The binder covered a mostly helical surface on a transposase from Weeksellaceae, made up of a loop near the amino terminus, the helix that follows it, and a second helical stretch farther along the chain. The binder itself was a 79-residue miniprotein that faced this surface mainly with helices 1 and 4, the end of helix 3 and the loop after it.

Target sequence: MKKQSQPNYQRIYSDIIEQKFPYKKAECEKLLGKKILSALDIMELNNRIFGTKDQDFKKMNQQLRSYNESDILSILNYQKNHKMNNLQVAEHFGLSRNTMTKWRRMFQ

Starting binder sequence: SPDREFIRFLAEFSHLVDTGKAKGNEKEIRNARKELEGMTLDDALARVDEIAKEWGLSKETAQDLRNAAIKIFDFLAAQ

Backbone model:
Amino acid sequence: MKKQSQPNYQRIYSDIIEQKFPYKKAECEKLLGKKILSALDIMELNNRIFGTKDQDFKKMNQQLRSYNESDILSILNYQKNHKMNNLQVAEHFGLSRNTMTKWRRMFQ
Amino acid sequence: SPDREFIRFLAEFSHLVDTGKAKGNEKEIRNARKELEGMTLDDALARVDEIAKEWGLSKETAQDLRNAAIKIFDFLAAQ
Repeated sequence: MKKQSQPNYQRIYSDIIEQKFPYKKAECEKLLGKKILSALDIMELNNRIFGTKDQDFKKMNQQLRSYNESDILSILNYQKNHKMNNLQVAEHFGLSRNTMTKWRRMFQ
Repeated sequence: SPDREFIRFLAEFSHLVDTGKAKGNEKEIRNARKELEGMTLDDALARVDEIAKEWGLSKETAQDLRNAAIKIFDFLAAQ
């Protein structure tokens, strides 16, 4: 009907952080506090929240390998046996911290 | 993750459109067409809705992302 609303980028990123990446809140607060986000600010927020494109590409290739329940349990057991936090194990297997959080919730 | 890459793209290119930096930017326009290759607007909106549901995003955030997709498709159609 009328012109499109301009996205509220601060709201978008704040909601994504709160719901999916709460541990990233501190490192994004200064950028999100700016009144106007530049193109470079958007790229930086994406990198801080989602990782660099190289890391995303590597993680995407790992996710294309299809993880069944047995694979997931093996990774969780590896985490337990090596006393790793979610970040450490995610980096070891080329996964995200959020994937590890989701898997731990699923198989607790 | 394909979902992370899609959200990254929506935010980055929508911002370029909002700030007038997409017009005449042939490299970014080619990248946007590549990111959306084979997708209709309806496909992109459905994908936004699926991601918003999976990630637990608010209705307001989902609408912002839908508006970003609409803006991008309208921009590209005008090129």

Nothing was measured at the bench: all structures and effects on binding were computed. Each trial made several changes to the incumbent, the best design up to that point, and was compared with it.

## Trial 1: Helix 1 and the loop

With A11Y+E12V+G56T, predicted binding was much weaker. Binder Ala11 had sat close to target Tyr9, Tyr13 and Ile42, Glu12 had hydrogen-bonded to target Asn46, and Gly56 had grazed target Gln19. The variant could not be placed reliably, so its contacts were unknown. A tyrosine may have been too large for the alanine's space. The starting design remained the incumbent.

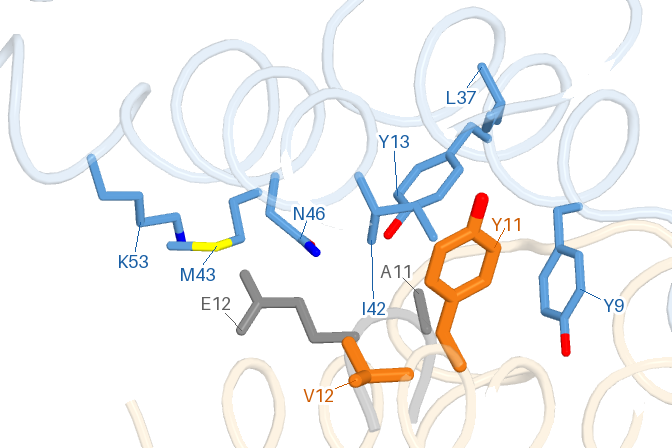
A11Y and E12V near target Tyr9, Tyr13, Ile42 and Asn46, with old side chains gray, new ones orange and target residues blue. The close-ups each come from a single predicted structure, whose polar contacts are dashed; the discussion ignores those that don't recur across predictions.

## Trial 2: Two arginines

R4E+R8A was predicted to bind more tightly, and both changes were carried forward. On helix 1, Glu4 still lay against target Phe50, though no longer Phe21. Ala8 gave up the arginine's reach to target Asn47, Gly51 and Lys53, but stayed against Asn46 and Phe50 and added a backbone hydrogen bond to Asn46. Removing positive charge near a target lysine plausibly helped, although neither change was tested alone.

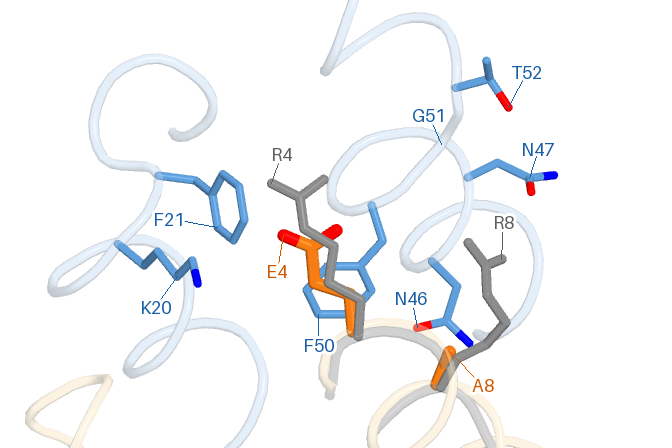
R8A and R4E beside target Phe21, Asn46, Asn47 and Phe50.

## Trial 3: Positions 8, 12 and 61

A8T+E12Y+T61I made predicted binding far weaker. In the incumbent, binder Ala8 and Glu12 hydrogen-bonded to target Asn46, and Thr61 on helix 4 to target Asp15. No dependable arrangement emerged for the variant. Isoleucine has no hydroxyl to offer an aspartate, but crowding on helix 1 was another possible cause.

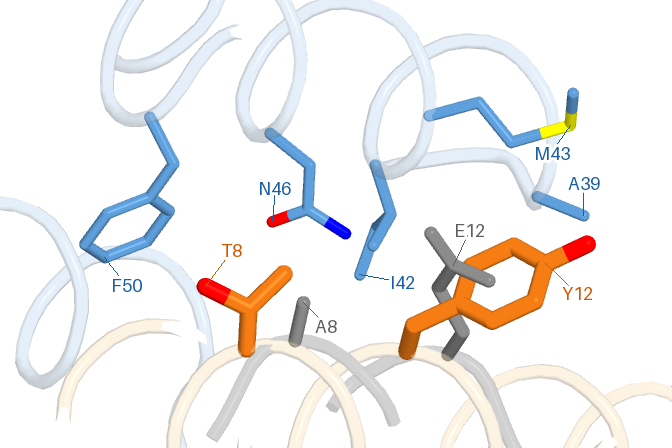
E12Y and A8T with target Ile42, Met43, Asn46 and Phe50.

## Trial 4: Amides and acids

E5N+A8Q+N67D left predicted binding about the same, so the incumbent stayed. Binder Gln8 rested against target Asn46 and Phe50 as alanine had, without the backbone hydrogen bond. Position 5 made no lasting contact in either form, and position 67 lost only a glancing touch on target Ser5.

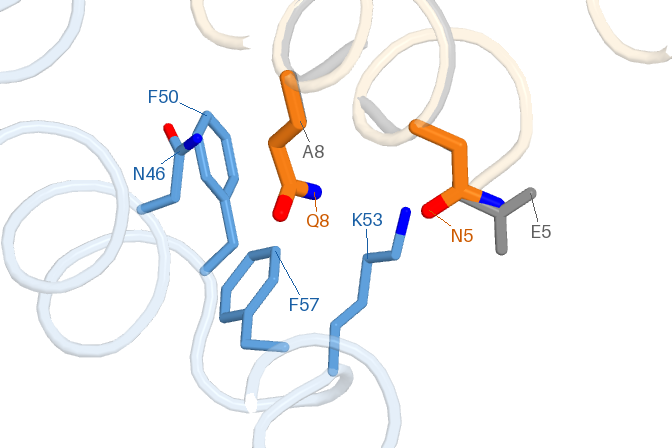
A8Q and E5N with target Asn46, Phe50 and Lys53.

## Trial 5: Histidines in the loop

The L57H+S58H variant was predicted to bind more weakly. Binder Leu57 had spread across target Asp15, Ile16 and Gln19, whereas histidine reached only Asp15. Binder His58 kept the backbone hydrogen bond to that aspartate but lacked the one from serine's hydroxyl. The loop seemed to have surrendered packing with little in return.

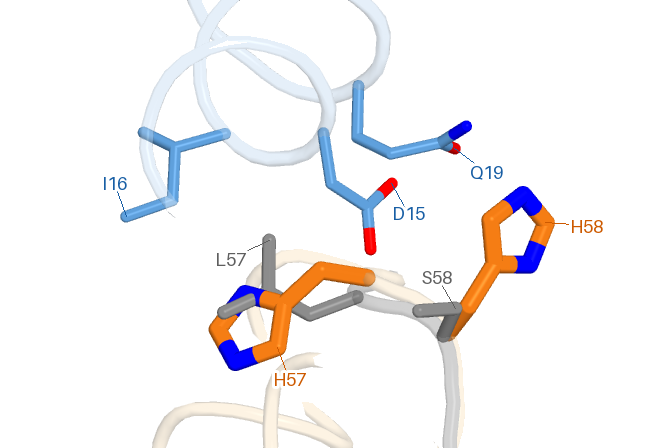
L57H and S58H beside target Asp15, Ile16 and Gln19.

## Trial 6: Two serines and an asparagine

After S14I+S58K+N67Q, predicted binding was essentially unchanged, and the changes were not kept. Binder Ile14 replaced hydrogen bonds to target Tyr9 with packing on Tyr9 and Pro7, perhaps an even trade. Binder Lys58 retained the backbone bond to target Asp15, and Gln67 had no steady partner. The hydroxyl of binder Ser58 thus appeared dispensable.

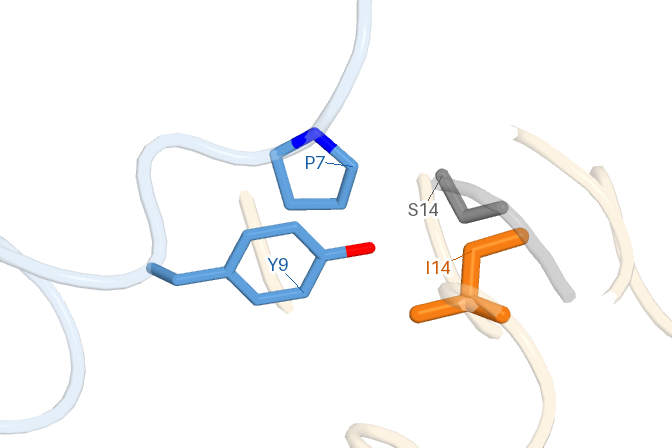
S14I next to target Pro7 and Tyr9.

## Trial 7: Charges in place of leucines

L57K+L65R was predicted to bind about as tightly as the incumbent, which stayed in place. Binder Lys57 left target Ile16 and Gln19 and formed salt bridges with Asp15 and Glu18. Binder Arg65 left target Ile12 and also paired with Asp15. These attractions between opposite charges may have offset the lost packing, which included that of binder Trp55 on target Lys20 and Phe50.

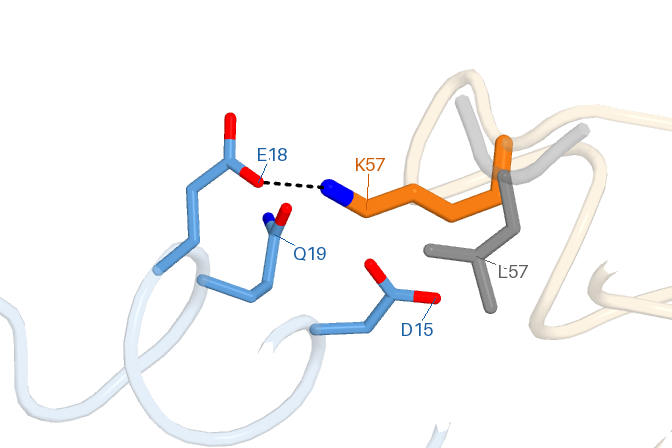
L57K with target Asp15, Glu18 and Gln19.

## Trial 8: Rings in place of alanines

For A8H+A68F, predicted binding was weaker. Binder His8 still met target Asn46 and Phe50, and Phe68 covered target Pro7, Tyr9 and Ile12, where alanine had only brushed Pro7. However, the binder shifted, and its Glu12 lost packing on target Ile42 and the hydrogen bond to Asn46. The larger side chains probably made their contacts at the expense of the fit elsewhere.

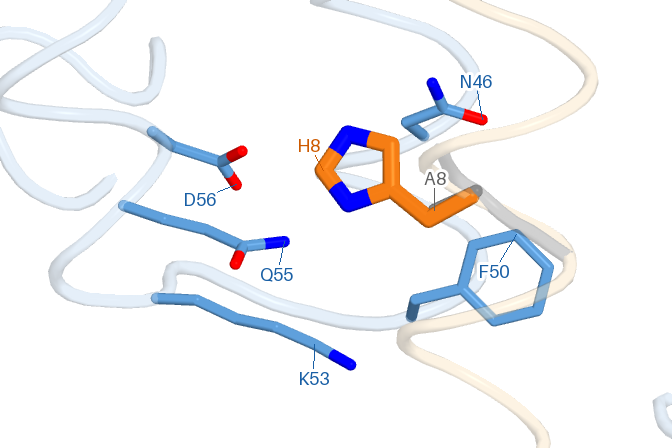
A8H near target Asn46, Phe50 and Lys53.

## Trial 9: Positions 4 and 61

E4M+T61K weakened predicted binding greatly. Binder Glu4 had leaned on target Phe50, while Thr61 had fitted against target Ile12 and hydrogen-bonded to Asp15. A long lysine might not fit where a compact threonine did, but the modelled complex was too uncertain to show this.

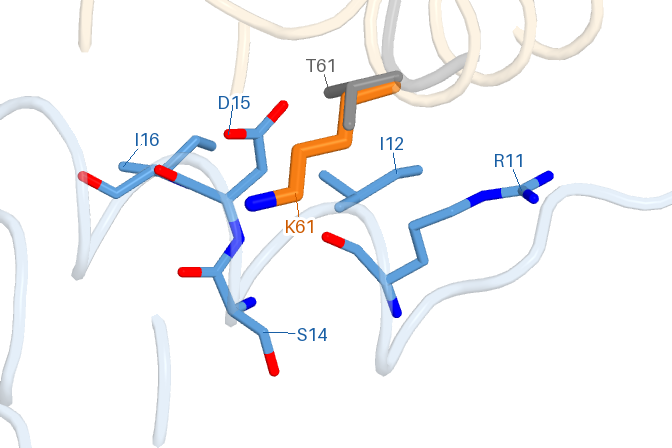
T61K among target Arg11, Ile12, Asp15 and Ile16.

## Trial 10: The start of helix 4

E60L+T61K was predicted to bind much more weakly. Binder Leu60 lost glutamate's contact with target Arg11. Binder Lys61 touched target Asp15 without hydrogen-bonding to it and no longer met Ile12, and the binder moved. Lys61 had now appeared in two large losses, suggesting that a complementary charge could not replace threonine's fit, though it was never tried alone.

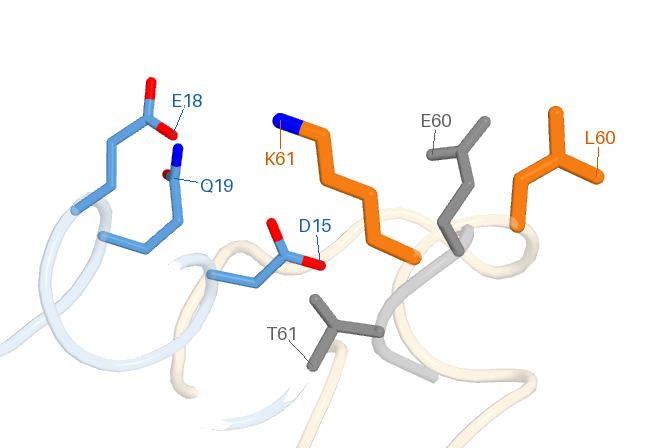
T61K and E60L with target Asp15, Glu18 and Gln19.

## Trial 11: Positions 14 and 18

S14Y+D18N gave weaker predicted binding. Binder Ser14 and Asp18 had both hydrogen-bonded to target Tyr9. The new tyrosine lay on target Pro7 instead, and the asparagine bonded to target Gln6. Neither position now held Tyr9, a likely cost, whereas the isoleucine of trial 6 had stayed in contact with it.

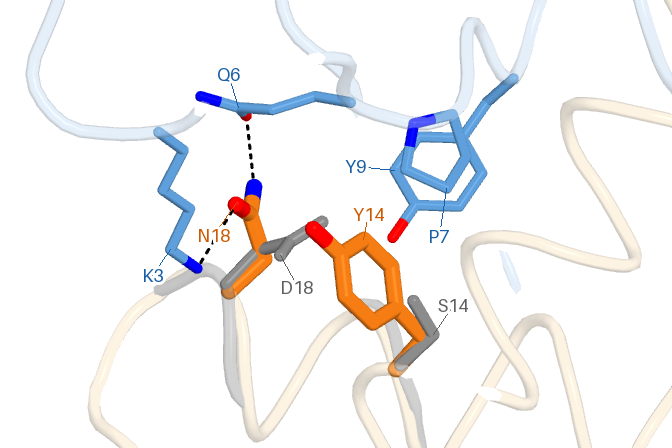
S14Y and D18N beside target Gln6, Pro7 and Tyr9.

## Trial 12: Positions 12, 60 and 71

With E12L+E60D+K71L, predicted binding was stronger, and this variant became the incumbent. Binder Leu12 gave up a hydrogen bond to target Asn46 and settled against Ile42 and Met43, nonpolar partners well suited to leucine. Valine and tyrosine had been tried here in much poorer variants, so shape may also have mattered. The shorter Asp60 formed a salt bridge with target Arg11, and binder Leu71 packed against target Pro7, which lysine had only skimmed. Any of the three could have contributed.

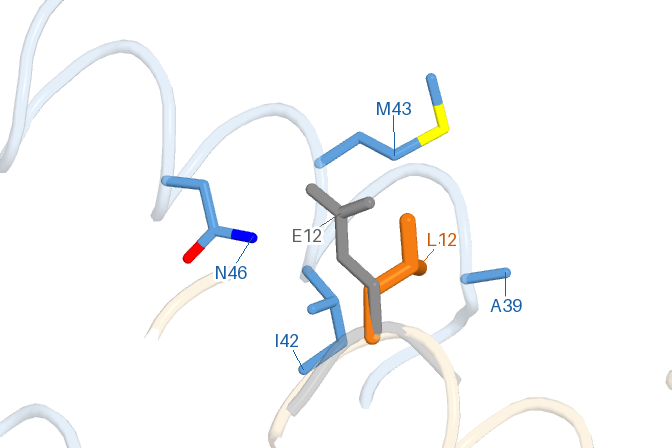
E12L with target Ala39, Ile42, Met43 and Asn46.

## Trial 13: Positions 8, 15 and 64

A8T+H15L+D64F was predicted to bind far more weakly. Binder Leu15 lost histidine's hydrogen bonds to target Tyr9 and the Leu37 backbone. Binder Phe64 found nonpolar neighbors but lost aspartate's salt bridge to target Arg11 and its bond to the Asn8 backbone. Binder Thr8 held target Asn46 but not Phe50. The binder shifted, possibly because those polar links had set its position.

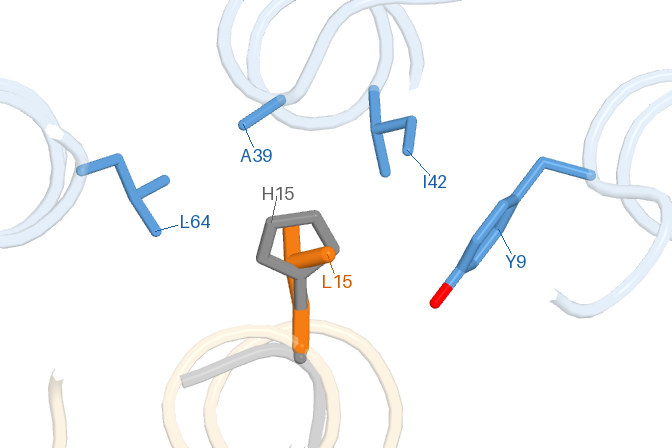
H15L near target Tyr9, Ala39, Ile42 and Leu64.

## Trial 14: Positions 7, 57 and 60

Under I7Q+L57Q+D60L, predicted binding became much weaker. Binder Ile7 had lightly touched target Ile16 and Phe50, Leu57 had covered target Ile16 and its neighbors, and Asp60 had paired with target Arg11. Putting polar groups by nonpolar surface and a leucine by a charge looked like a mismatch, but no trustworthy placement was available to confirm it.

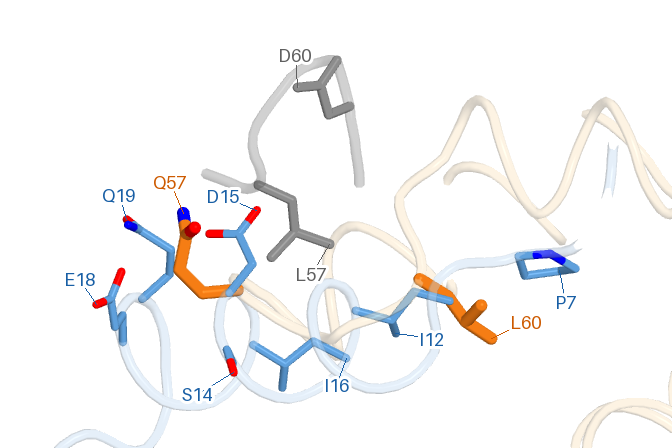
L57Q and D60L with target Ile12, Asp15, Ile16 and Gln19.

## Trial 15: Positions 18, 58 and 67

D18M+S58R+N67I made no clear difference to predicted binding and was not adopted. Binder Met18 lay against target Tyr9 instead of hydrogen-bonding to it, and Arg58 preserved the backbone bond to target Asp15. Binder Ile67 gained packing on target Gln4, Gln6 and Pro7. The extra contact may simply have balanced the lost hydrogen bonds.

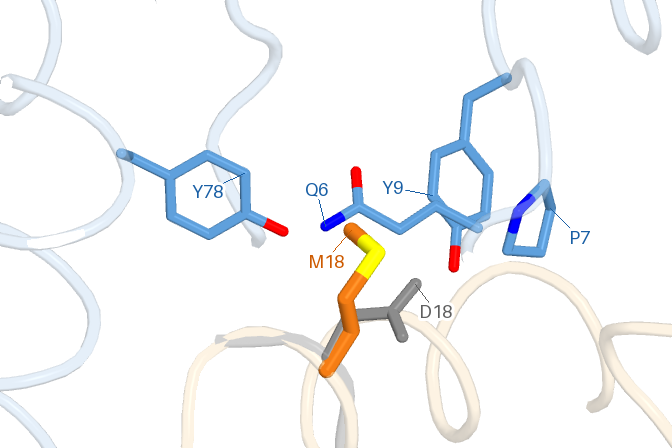
D18M beside target Gln6, Pro7 and Tyr9.

## Trial 16: An alanine and two aspartates

A11S+D60P+D64L led to weaker predicted binding. Binder Ser11 added a hydrogen bond to target Tyr13, but both salt bridges to target Arg11 disappeared. Binder Pro60 made no steady contact, and Leu64 offered only packing on target Asn8, Arg11 and Ile12. Depriving the arginine of its acidic partners was a likely cause.

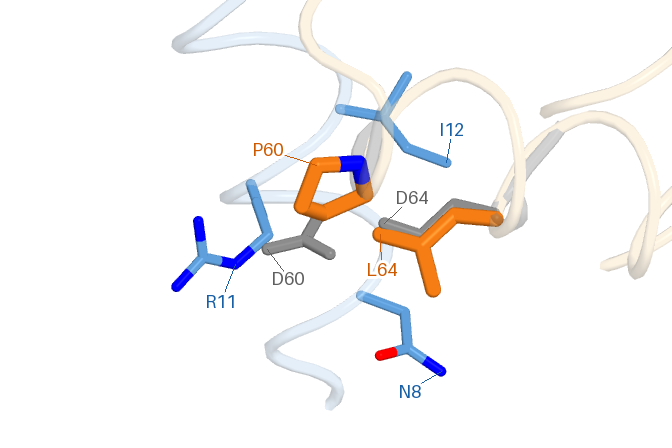
D64L and D60P with target Asn8, Arg11 and Ile12.

## Trial 17: Helices 3 and 4

The pair W55E+D64N was predicted to bind much more weakly. Binder Trp55 had spanned target Ile16, Lys20 and Phe50, whereas glutamate formed a salt bridge with Lys20 and left both nonpolar residues. Binder Asn64 kept the bond to the backbone of target Asn8 but, being neutral, lost the salt bridge to Arg11. The missing ring, the missing charge or both could have been responsible.

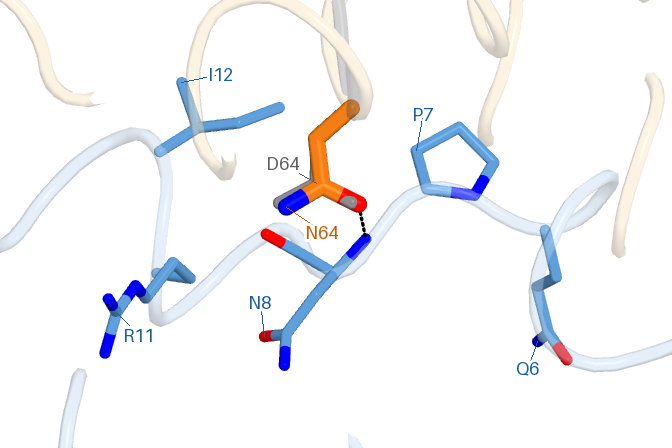
D64N among target Pro7, Asn8, Arg11 and Ile12.

## Trial 18: An asparagine and two prolines

H15N+D18P+D64P left predicted binding far weaker. Binder Asn15 preserved histidine's hydrogen bonds but covered less surface. Binder Pro18 lost touch with the target, Pro64 met only target Ile12, and Asp60 lost its salt bridge as well. Proline lacks the backbone amide hydrogen that a helix uses, so local distortion may have added to these losses.

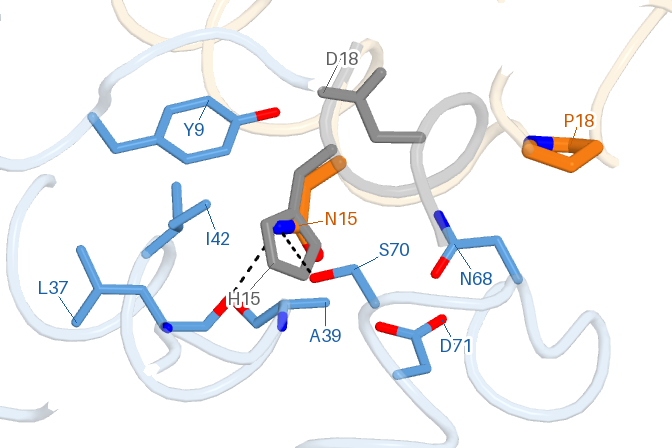
H15N and D18P near target Tyr9, Leu37, Ala39 and Ile42.

## Trial 19: A valine and two tyrosines

A11V+H15Y+D64Y was predicted to bind more weakly, and the incumbent stood. Binder Val11 touched target Tyr9 as well as Tyr13, and Tyr15 reproduced much of histidine's contact, but binder Ser14 lost its hydrogen bonds to target Tyr9. Binder Tyr64 packed on target Pro7, Tyr9 and Ile12 without the polar links to Asn8 and Arg11. Added bulk apparently did not repay those bonds.

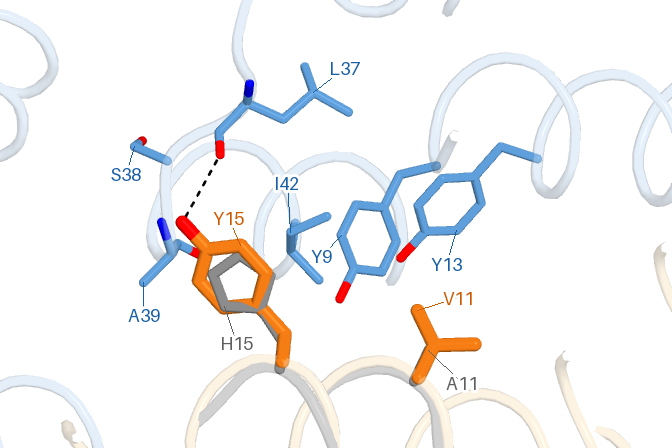
H15Y and A11V with target Tyr9, Tyr13, Leu37, Ala39 and Ile42.

## The resulting design and the target's preferences

The best design overall came from trial 12 and carried R4E+R8A+E12L+E60D+K71L. Its interface was modelled with confidence, and its predicted binding was much stronger than that of the start.

Final binder sequence: SPDEEFIAFLALFSHLVDTGKAKGNEKEIRNARKELEGMTLDDALARVDEIAKEWGLSKDTAQDLRNAAILIFDFLAAQ

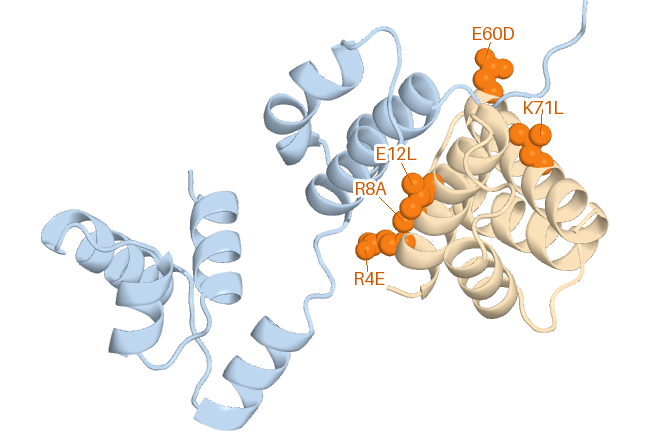
The whole final complex, with the target pale blue, the binder pale orange and side chains that differ from the start as orange spheres.

On binder helix 1, the predictions favored glutamate at 4 and alanine at 8 over arginines near target Phe50 and Lys53, and leucine at 12 against target Ile42 and Met43. They also favored a small alanine at 11 and histidine at 15, which combined packing with hydrogen bonding. Positions 14 and 18 accepted polar or nonpolar side chains in variants where they still touched target Tyr9.

Across the rest of the binder, the preferred pattern was nonpolar Trp55 and Leu57 over target Ile16, a compact threonine at 61 against target Ile12 and Asp15, aspartates at 60 and 64 for target Arg11, and leucine at 71 on target Pro7. Positions 5, 58 and 67 were more permissive, and positive residues at 57 and 65 were tolerated together when they formed salt bridges.

Because changes always came in groups, these single-position preferences remained inferences. With that limit, the predictions argued against bulky rings at 11 or 68, lysine at 61, prolines in the contacting helices, and above all the replacement of binder Asp64, which accompanied weaker predicted binding every time it was tried.